Engineer: The binder is an antibody Fv, and the target is a DUF433 domain-containing protein, possibly just one domain of it.

The target sequence is: MKTAPRVISNPAILGGKLVVKGTRISVEFILELMTSGMTVSEIIKEYPQLTAADIKAAFNQDIATAIT

The starting design is: VH: QVQLQQSGAELVKPGASVKISCKASGVTFNFYWINWVKQRPGKGLEWIGQIYLSNGDTNYNGKFKGKATLTADKSSSTAYMQLSSLSSEDSAVYFCARAAGDSPASTMFYWGQGTSVTVSS VL: DIQMTQTTSSLSASLGDRVTISCRASQDIDGYLNWYQQKPDGTVKLLIYYASRLQSGVPSRFSGSGSGTDYSLTISNLEQEDIATYFCQQDDDLPLTFGGGTKLEIK

Structure prediction before any mutation:
């Protein structure tokens, strides 16, 4: 059984940027929060629609993009 | 815990302007939209507009262009709304509310307590 | 602009009842629908976001459902503290728009 992807693109959301499914929060935004010094715990507190798994998925997507 | 504290009630005369503040606390950075919402007594809620706290970008409901001006001071994590040319139609409670994320269309997770503005002659 | 309609403006129910409040959008909003509670003292809080996701700290007797243009908020086992006005709001597109509200009273 395949699990549904946590990160999707939708042309109607942020011009098709990759977003966390069920939110309008981009992967790019999550990565910018982290590089600005926010911890996973701080991000979840300030952006309650995100889970630790969502943030991990954003990180894994970034690694996959950089390798290609 | 994220909290929004609004400035106190205002009693103003027709034709004047008023500036309402909304100070965010319990936040680490200023990467979010502050929305402003109007509620006349016994009426529903109307979205006025929003400001992105870190860079000052704004979006307005066209109904409120020319009436409301949104500004922000990111050093104090405070958003401001100025209402100009006040009339009785502007008598209402005004809320600020924080969205979470980079998208302008988003959920308002945290609400201020409301600021009552009364316009009287 | 996306119009949000709550056809029931007020509703009376008894303690322990199950009530459903309806909300309709003028176009498909793809589940981008939130529910807010405004208590009699004027305070507003988020209950439900993305149609069915329960905000932290909200009792499980609140639930949301719907898709496309038709959405609902269900309150099971009504309690005295549930006396409030309930607003739906779409966040699919700007301008953000609210339903007219449904005032819930306990008879």
């Amino acid at each position: 059984m395949k699990t549904a992807p946590r990160v999707i693109s939708n042309p109607a959301i942020l011009g098709g940027k990759l977003v966390v499914k069920g939110t309008r929060i981009s992967v790019e935004f999550i990565l910018e929060l982290m590089t600005s010094g926010m911890t996973v715990s701080e991000i979840i507190k300030e952006y309650p629609q995100l889970t630790a798994a969502d943030i991990k998925a954003a990180f894994n997507q970034d690694i996959a993009t950089a390798i290609t | 815990q994220v909290q929004l504290q609004q400035s106190g009630a205002e009693l103003v005369k027709p034709g004047a302007s008023v500036k309402i503040s909304c100070k965010a606390s319990g936040v680490t950075f200023n990467f979010y939209w502050i929305n402003w919402v109007k509620q006349r007594p016994g009426k529903g809620l109307e979205w006025i507009g929003q400001i992105y706290l870190s860079n000052g970008d704004t979006n307005y409901n066209g109904k409120f262009k020319g009436k409301a001006t949104l500004t922000a001071d990111k050093s104090s994590s405070t958003a401001y709304m100025q209402l100009s040319s006040l009339s009785s139609e502007d008598s209402a409670v005004y809320f600020c509310a924080r969205a979470a994320g980079d998208s302008p269309a988003s959920t308002m997770f945290y609400w201020g307590q409301g600021t009552s503005v009364t316009v009287s002659s | 602009d996306i119009q949000m309609t709550q056809t029931t403006s007020s509703l009376s129910a008894s303690l322990g009842d199950r009530v459903t409040i309806s909300c309709r959008a003028s176009q498909d909003i793809d589940g981008y629908l939130n529910w807010y509670q405004q208590k009699p003292d004027g305070t507003v809080k988020l209950l439900i976001y993305y149609a069915s996701r329960l905000q932290s700290g909200v009792p499980s007797r609140f639930s949301g459902s719907g898709s496309g243009t038709d959405y609902s908020l269900t309150i099971s086992n009504l309690e005295q503290e549930d006396i409030a006005t309930y607003f739906c709001q779409q966040d699919d597109d700007l301008p953000l728009t609210f339903g007219g509200g449904t005032k819930l009273e306990i008879k």

How does it sit?

Analyst: All structures and binding effects here are computed predictions, not measurements. Numbering is sequential along each chain. I call binder residues heavy or light, and the rest are the target's.

Heavy CDR-H1 lies against the target's helices, around Phe29, Leu33, Ser36 and Glu46. CDR-H3 spans the site from Leu14, Arg24 and Ser26 to Tyr47, Pro48 and Gln49. The light chain mainly meets the loop carrying Gly22 and Arg24. Each design is compared with the incumbent, the best so far.

Engineer: Heavy Asp102 in CDR-H3 hydrogen-bonds to the side chain and backbone of Ser26 and rests against the target's Phe29. Does Asp102Gly weaken or strengthen the grip?

Analyst: It is predicted to weaken it, so the starting design stays. Glycine loses the bonds to Ser26, and neighbouring heavy Ser103 loses Leu14 and its bond to the Arg24 backbone. The carboxylate probably anchors this part of the loop.

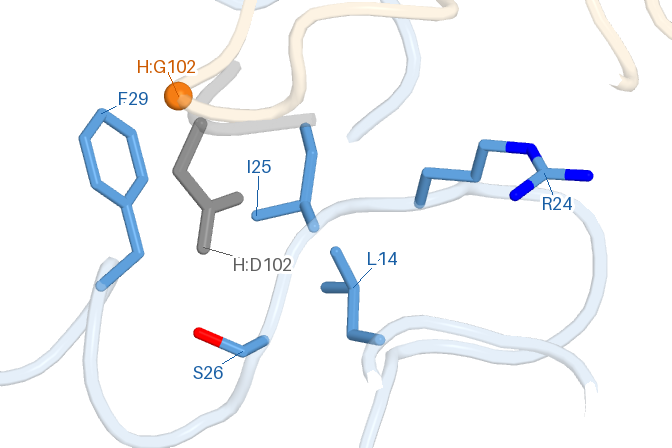
Heavy Asp102Gly near target Arg24, Ser26 and Phe29, with the old side chain gray, the new one orange and target residues blue. The close-ups each come from a single predicted structure, whose polar contacts are dashed; a bond that most other predictions lack is treated as absent in the text.

Engineer: Heavy Phe109, also in CDR-H3, packs against Pro48 and Gln49. Your verdict on Phe109Gly: tighter, looser or the same?

Analyst: Looser, as modelled, and it is dropped. No reliable placement emerges for the glycine, so the reason is uncertain. Aromatic rings pack well on proline, and losing that surface is a plausible cost.

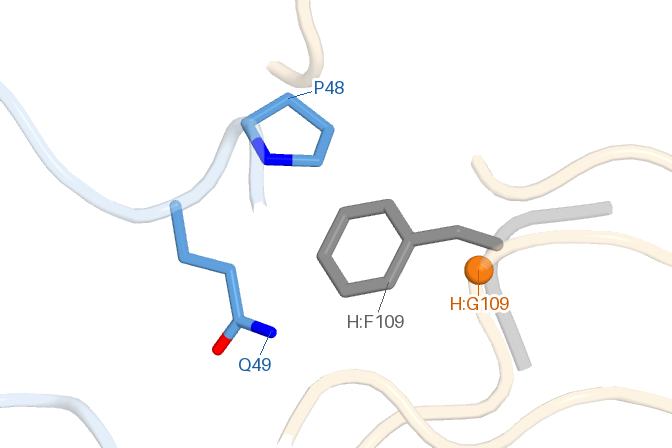
Heavy Phe109Gly beside target Pro48 and Gln49.

Engineer: Light Arg53 in CDR-L2 leans on Gly22. Is Arg53Lys a favourable change?

Analyst: It is predicted to be neutral, and arginine stays. Lysine keeps the charge but only grazes Gly22, suggesting that close packing here adds little.

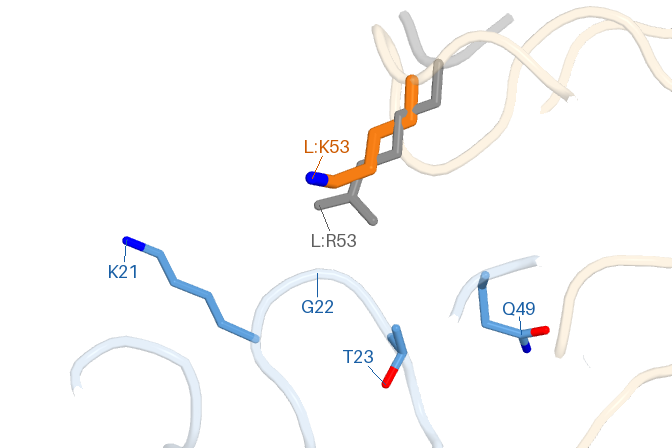
Light Arg53Lys near target Lys21, Gly22 and Thr23.

Engineer: Heavy Val27 in CDR-H1 just brushes Glu46. What does Val27Ala do to the grip?

Analyst: The computed grip is essentially unchanged, so valine remains. Alanine is equally marginal, and heavy Thr28 loses contact with Met38 at no evident cost.

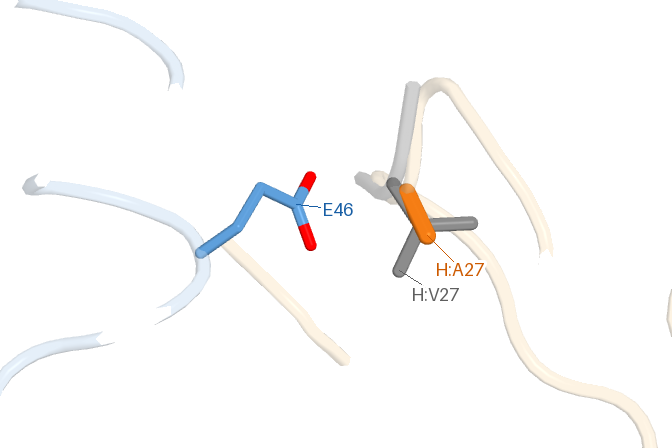
Heavy Val27Ala beside target Glu46.

Engineer: Back to heavy Asp102, with its bonds to Ser26 and contact with the target's Phe29. Is Asp102Glu tighter, looser or the same?

Analyst: Predicted tighter, and it becomes the incumbent. Glutamate keeps those contacts, packs against Leu14 and forms a salt bridge with Lys17. Light Asp91 also pairs with Arg24, although heavy Ser103 loses its hold on Leu14 and Arg24. The extra methylene probably lets the acid reach further while still holding Ser26.

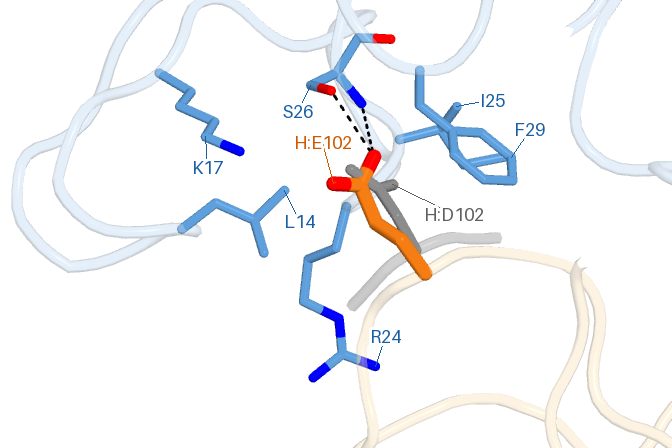
Heavy Asp102Glu among target Leu14, Lys17, Ser26 and Phe29.

Engineer: In this incumbent, light Tyr32 in CDR-L1 lies against Arg24. Is Tyr32Trp favourable?

Analyst: Yes, the prediction is favourable, and it joins heavy Glu102 in the incumbent. Tryptophan covers Thr23 as well as Arg24. Around it, heavy Ser103 regains contact with Arg24 and light Asp92 forms a salt bridge to that arginine, while further off heavy Gly26 bonds to Lys45. The broader ring likely gives the arginine and its loop a better surface to lie on.

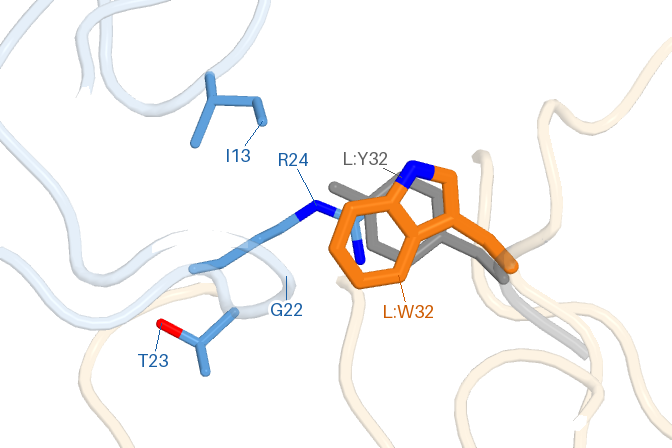
Light Tyr32Trp near target Gly22, Thr23 and Arg24.

Engineer: Heavy Glu102 now bonds to Ser26 and packs against the target's Leu14 and Phe29. Does Glu102Leu weaken or strengthen the grip?

Analyst: It weakens the predicted grip greatly, so glutamate stays. Leucine makes no lasting contact, despite the hydrophobic neighbours. Together with the glycine result, this suggests the position depends on a group that can accept hydrogen bonds from Ser26.

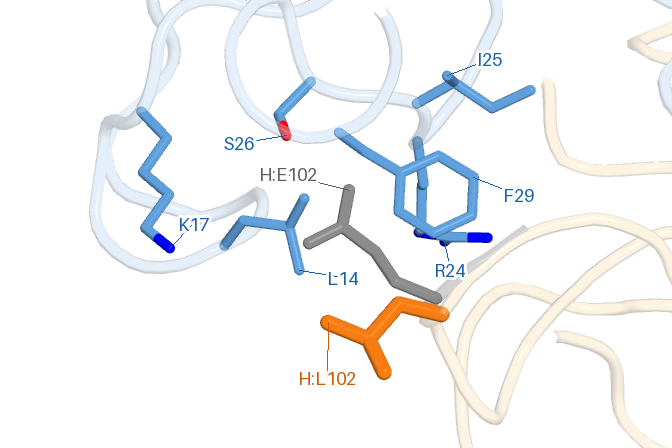
Heavy Glu102Leu among target Leu14, Lys17, Ser26 and Phe29.

Engineer: Light Gln55 in CDR-L2 hardly reaches Pro48. What is the verdict on Gln55Tyr?

Analyst: The same predicted binding, so it is not kept. Tyrosine does pack against Pro48, and light Trp32 picks up Gly22, but these added contacts bring no clear benefit.

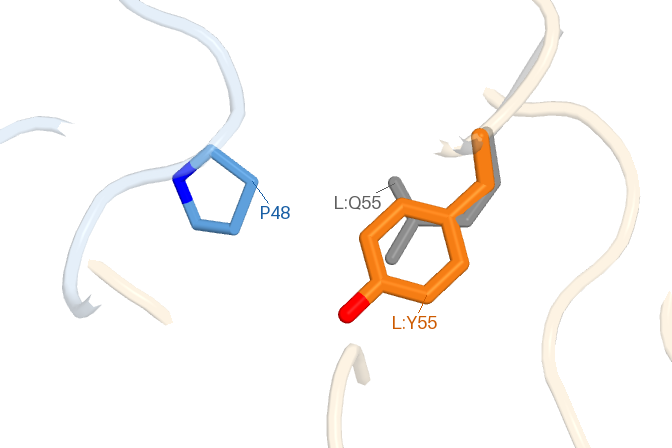
Light Gln55Tyr beside target Pro48.

Engineer: Heavy Phe29 in CDR-H1 rests on Ser36 and Met38. Is Phe29Gly a favourable change?

Analyst: Neither favourable nor harmful in the prediction, and the incumbent stands. Glycine only skims Glu46, and heavy Thr28 also lets go of Met38. Light Trp32 and light Arg53 gain contacts with Gly22 and Lys21, respectively. Either those compensate or the Met38 patch contributes little.

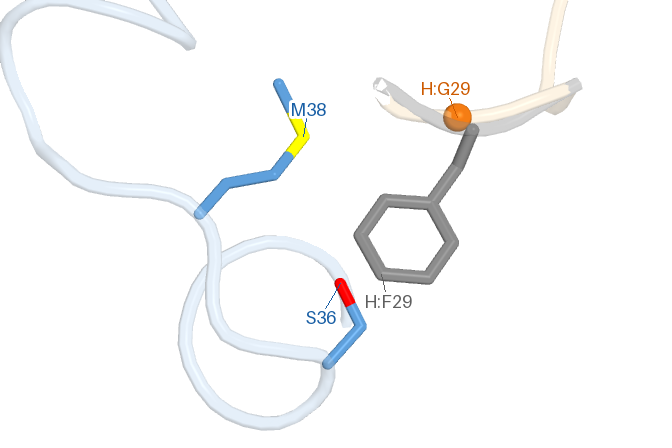
Heavy Phe29Gly near target Ser36 and Met38.

Engineer: Heavy Phe109 still sits against Pro48 and Gln49. How does Phe109Trp affect the grip?

Analyst: The modelled grip is about the same, so phenylalanine stays. Tryptophan touches the same residues. Either ring seems to supply the packing that glycine cannot, and extra size earns nothing.

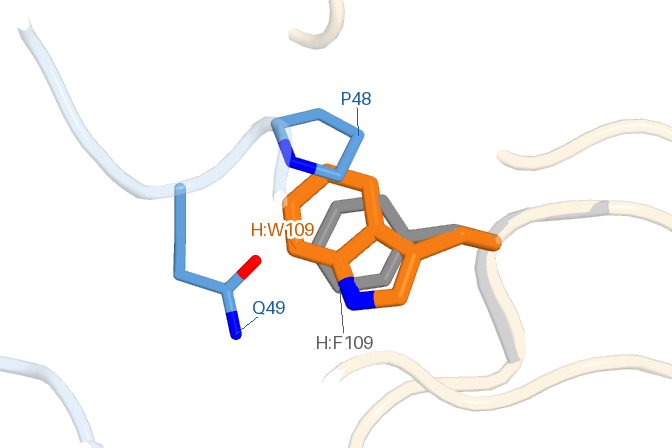
Heavy Phe109Trp beside target Pro48 and Gln49.

Engineer: Light Trp32 covers Thr23 and Arg24. Tighter, looser or the same with Trp32Ser?

Analyst: Far looser, by prediction, and tryptophan remains. Serine hydrogen-bonds to Arg24 but loses the packing, and light Arg53 shifts from Gly22 to the Gln49 backbone. A small polar group apparently cannot replace a broad aromatic face here.

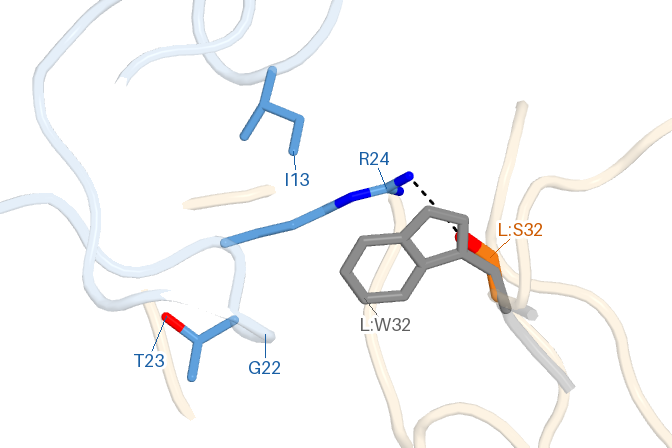
Light Trp32Ser near target Gly22, Thr23 and Arg24.

Engineer: Heavy Tyr110 in CDR-H3 bonds to the Lys45 backbone and packs against Pro48. Is Tyr110Asn favourable?

Analyst: Yes, it is predicted to be favourable and enters the incumbent. Yet asparagine has no stable contact with the target, and heavy Arg98 loses its salt bridge with Glu46. The contacts do not explain this gain.

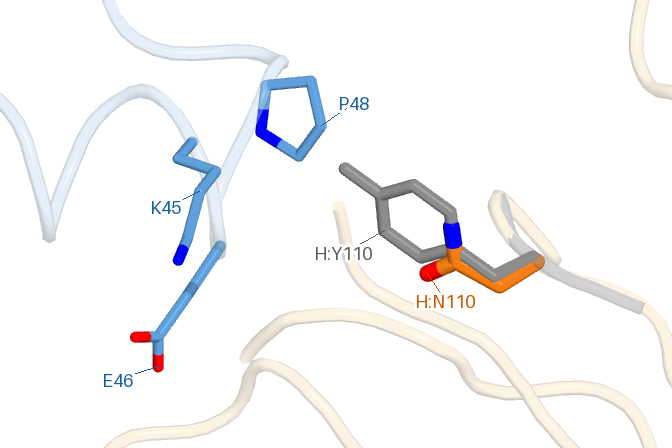
Heavy Tyr110Asn near target Lys45, Glu46 and Pro48.

Engineer: Heavy Thr28 in CDR-H1 touches Met38 and bonds to Glu46 through both its side chain and backbone. Does Thr28Lys weaken or strengthen the grip?

Analyst: Neither, as computed, so threonine stays. Lysine keeps the backbone bond, forms a salt bridge with Glu42 and bonds to the Gly37 backbone. It gives up Met38 and the side-chain bond to Glu46, which looks like an even trade.

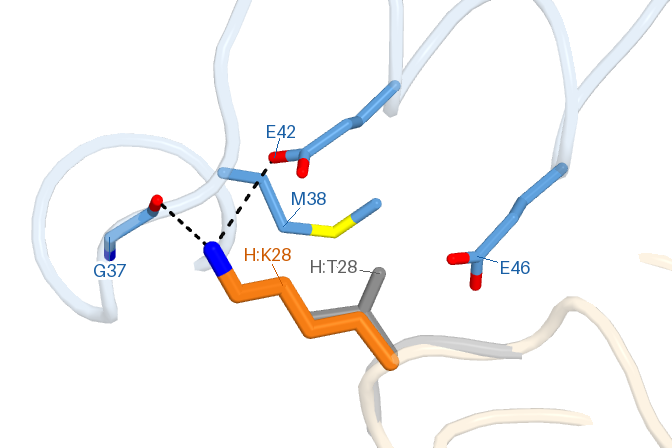
Heavy Thr28Lys among target Gly37, Met38, Glu42 and Glu46.

Engineer: Light Asp92 in CDR-L3 has a salt bridge with Arg24. Your verdict on Asp92Tyr?

Analyst: Predicted binding is the same, and the mutation is set aside. The salt bridge goes, but the tyrosine's backbone bonds to Arg24. The charge at this position seems dispensable.

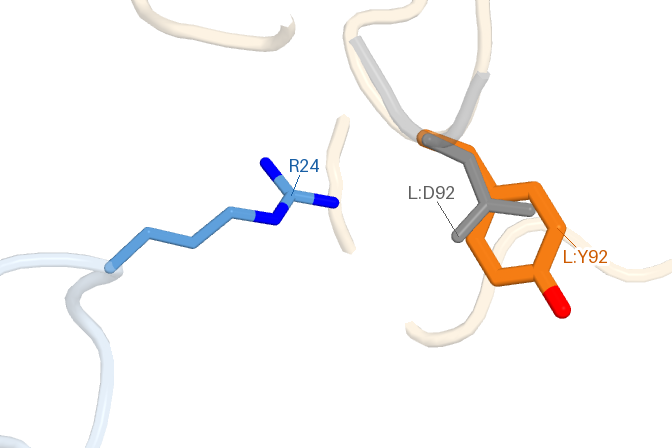
Light Asp92Tyr beside target Arg24.

Engineer: With light Asp92 still paired with Arg24, is Asp92Gly a favourable change?

Analyst: Neutral in the prediction, so aspartate stays. Glycine scarcely meets Arg24, but light Asp91 forms a salt bridge to it instead. The neighbouring acid may cover the loss.

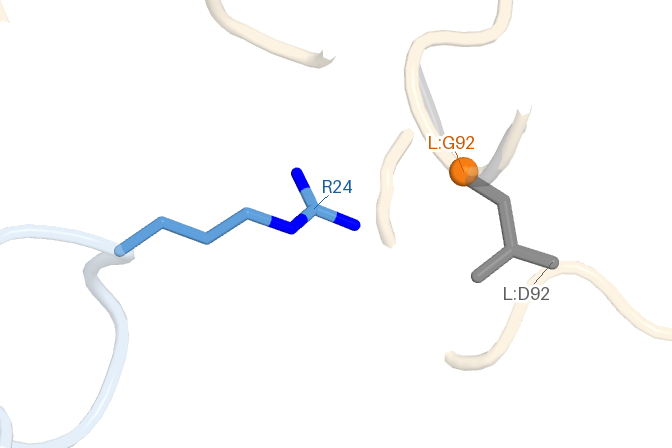
Light Asp92Gly beside target Arg24.

Engineer: Heavy Ala105 in CDR-H3 bonds to Arg24 through its own backbone. What does Ala105Arg do to the grip?

Analyst: The expected grip is essentially unchanged, and alanine is kept. Arginine preserves that bond, adds one to the Ala12 backbone and packs against Arg24, while light Asp91 gains a salt bridge to Arg24. Bringing two positive charges close together may cancel the gains.

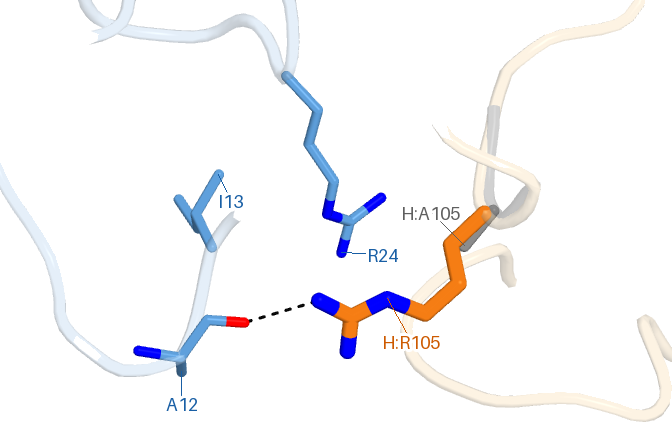
Heavy Ala105Arg near target Ala12, Ile13 and Arg24.

Engineer: Heavy Arg98, at the base of CDR-H3, bonds to the Glu46 backbone. Is Arg98Glu tighter, looser or the same?

Analyst: Looser, as predicted, so arginine stays. Glutamate makes only glancing contact with Glu46, and new contacts from heavy Tyr32 to Glu46 and Tyr47 do not make up for it. The new acid cannot donate a hydrogen bond to the backbone carbonyl and probably repels the target's glutamate.

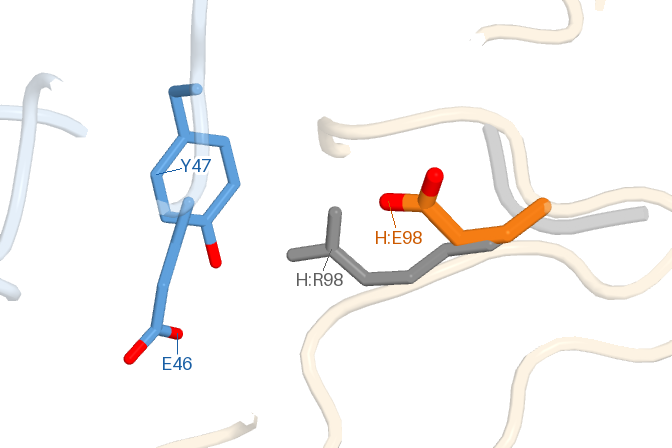
Heavy Arg98Glu near target Glu46 and Tyr47.

Engineer: Which design comes out best overall?

Analyst: The one carrying heavy Asp102Glu, light Tyr32Trp and heavy Tyr110Asn. It is predicted to bind far better than the start, and its interface is modelled with confidence.

Its sequence is: VH: QVQLQQSGAELVKPGASVKISCKASGVTFNFYWINWVKQRPGKGLEWIGQIYLSNGDTNYNGKFKGKATLTADKSSSTAYMQLSSLSSEDSAVYFCARAAGESPASTMFNWGQGTSVTVSS VL: DIQMTQTTSSLSASLGDRVTISCRASQDIDGWLNWYQQKPDGTVKLLIYYASRLQSGVPSRFSGSGSGTDYSLTISNLEQEDIATYFCQQDDDLPLTFGGGTKLEIK

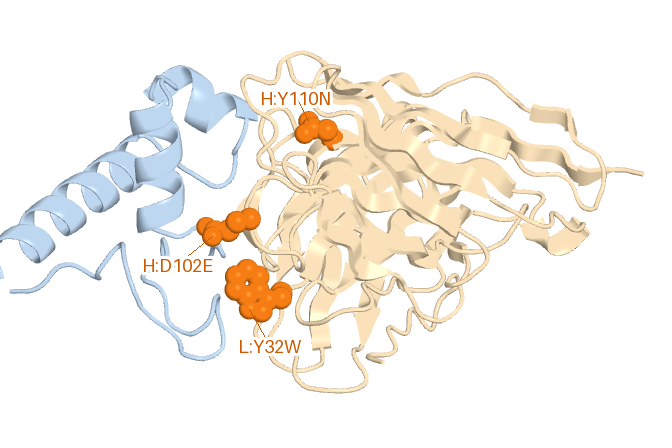
The whole final complex, with the target pale blue, the binder pale orange and side chains that differ from the start as orange spheres.

Engineer: What does this target want from a binder?

Analyst: The predictions favour an acid at heavy 102 to bond with Ser26, preferably glutamate, which also reaches Leu14 and Lys17. They favour a broad aromatic at light 32 against Thr23 and Arg24, with tryptophan the best of those tried. Heavy 109 suits phenylalanine or tryptophan against Pro48 and Gln49, and heavy 98 suits arginine facing Glu46. Asparagine is preferred to tyrosine at heavy 110, for unclear reasons.

Heavy Phe31 and Ala100 contact the target in both the starting and final designs, but their importance is untested. Heavy 27, 28, 29 and 105 and light 53, 55 and 92 tolerate the individual mutations tried, so an extra contact alone does not promise tighter predicted binding. The changes to avoid are glycine or leucine at heavy 102, serine at light 32, glycine at heavy 109, and a negative charge at heavy 98 beside the target's Glu46.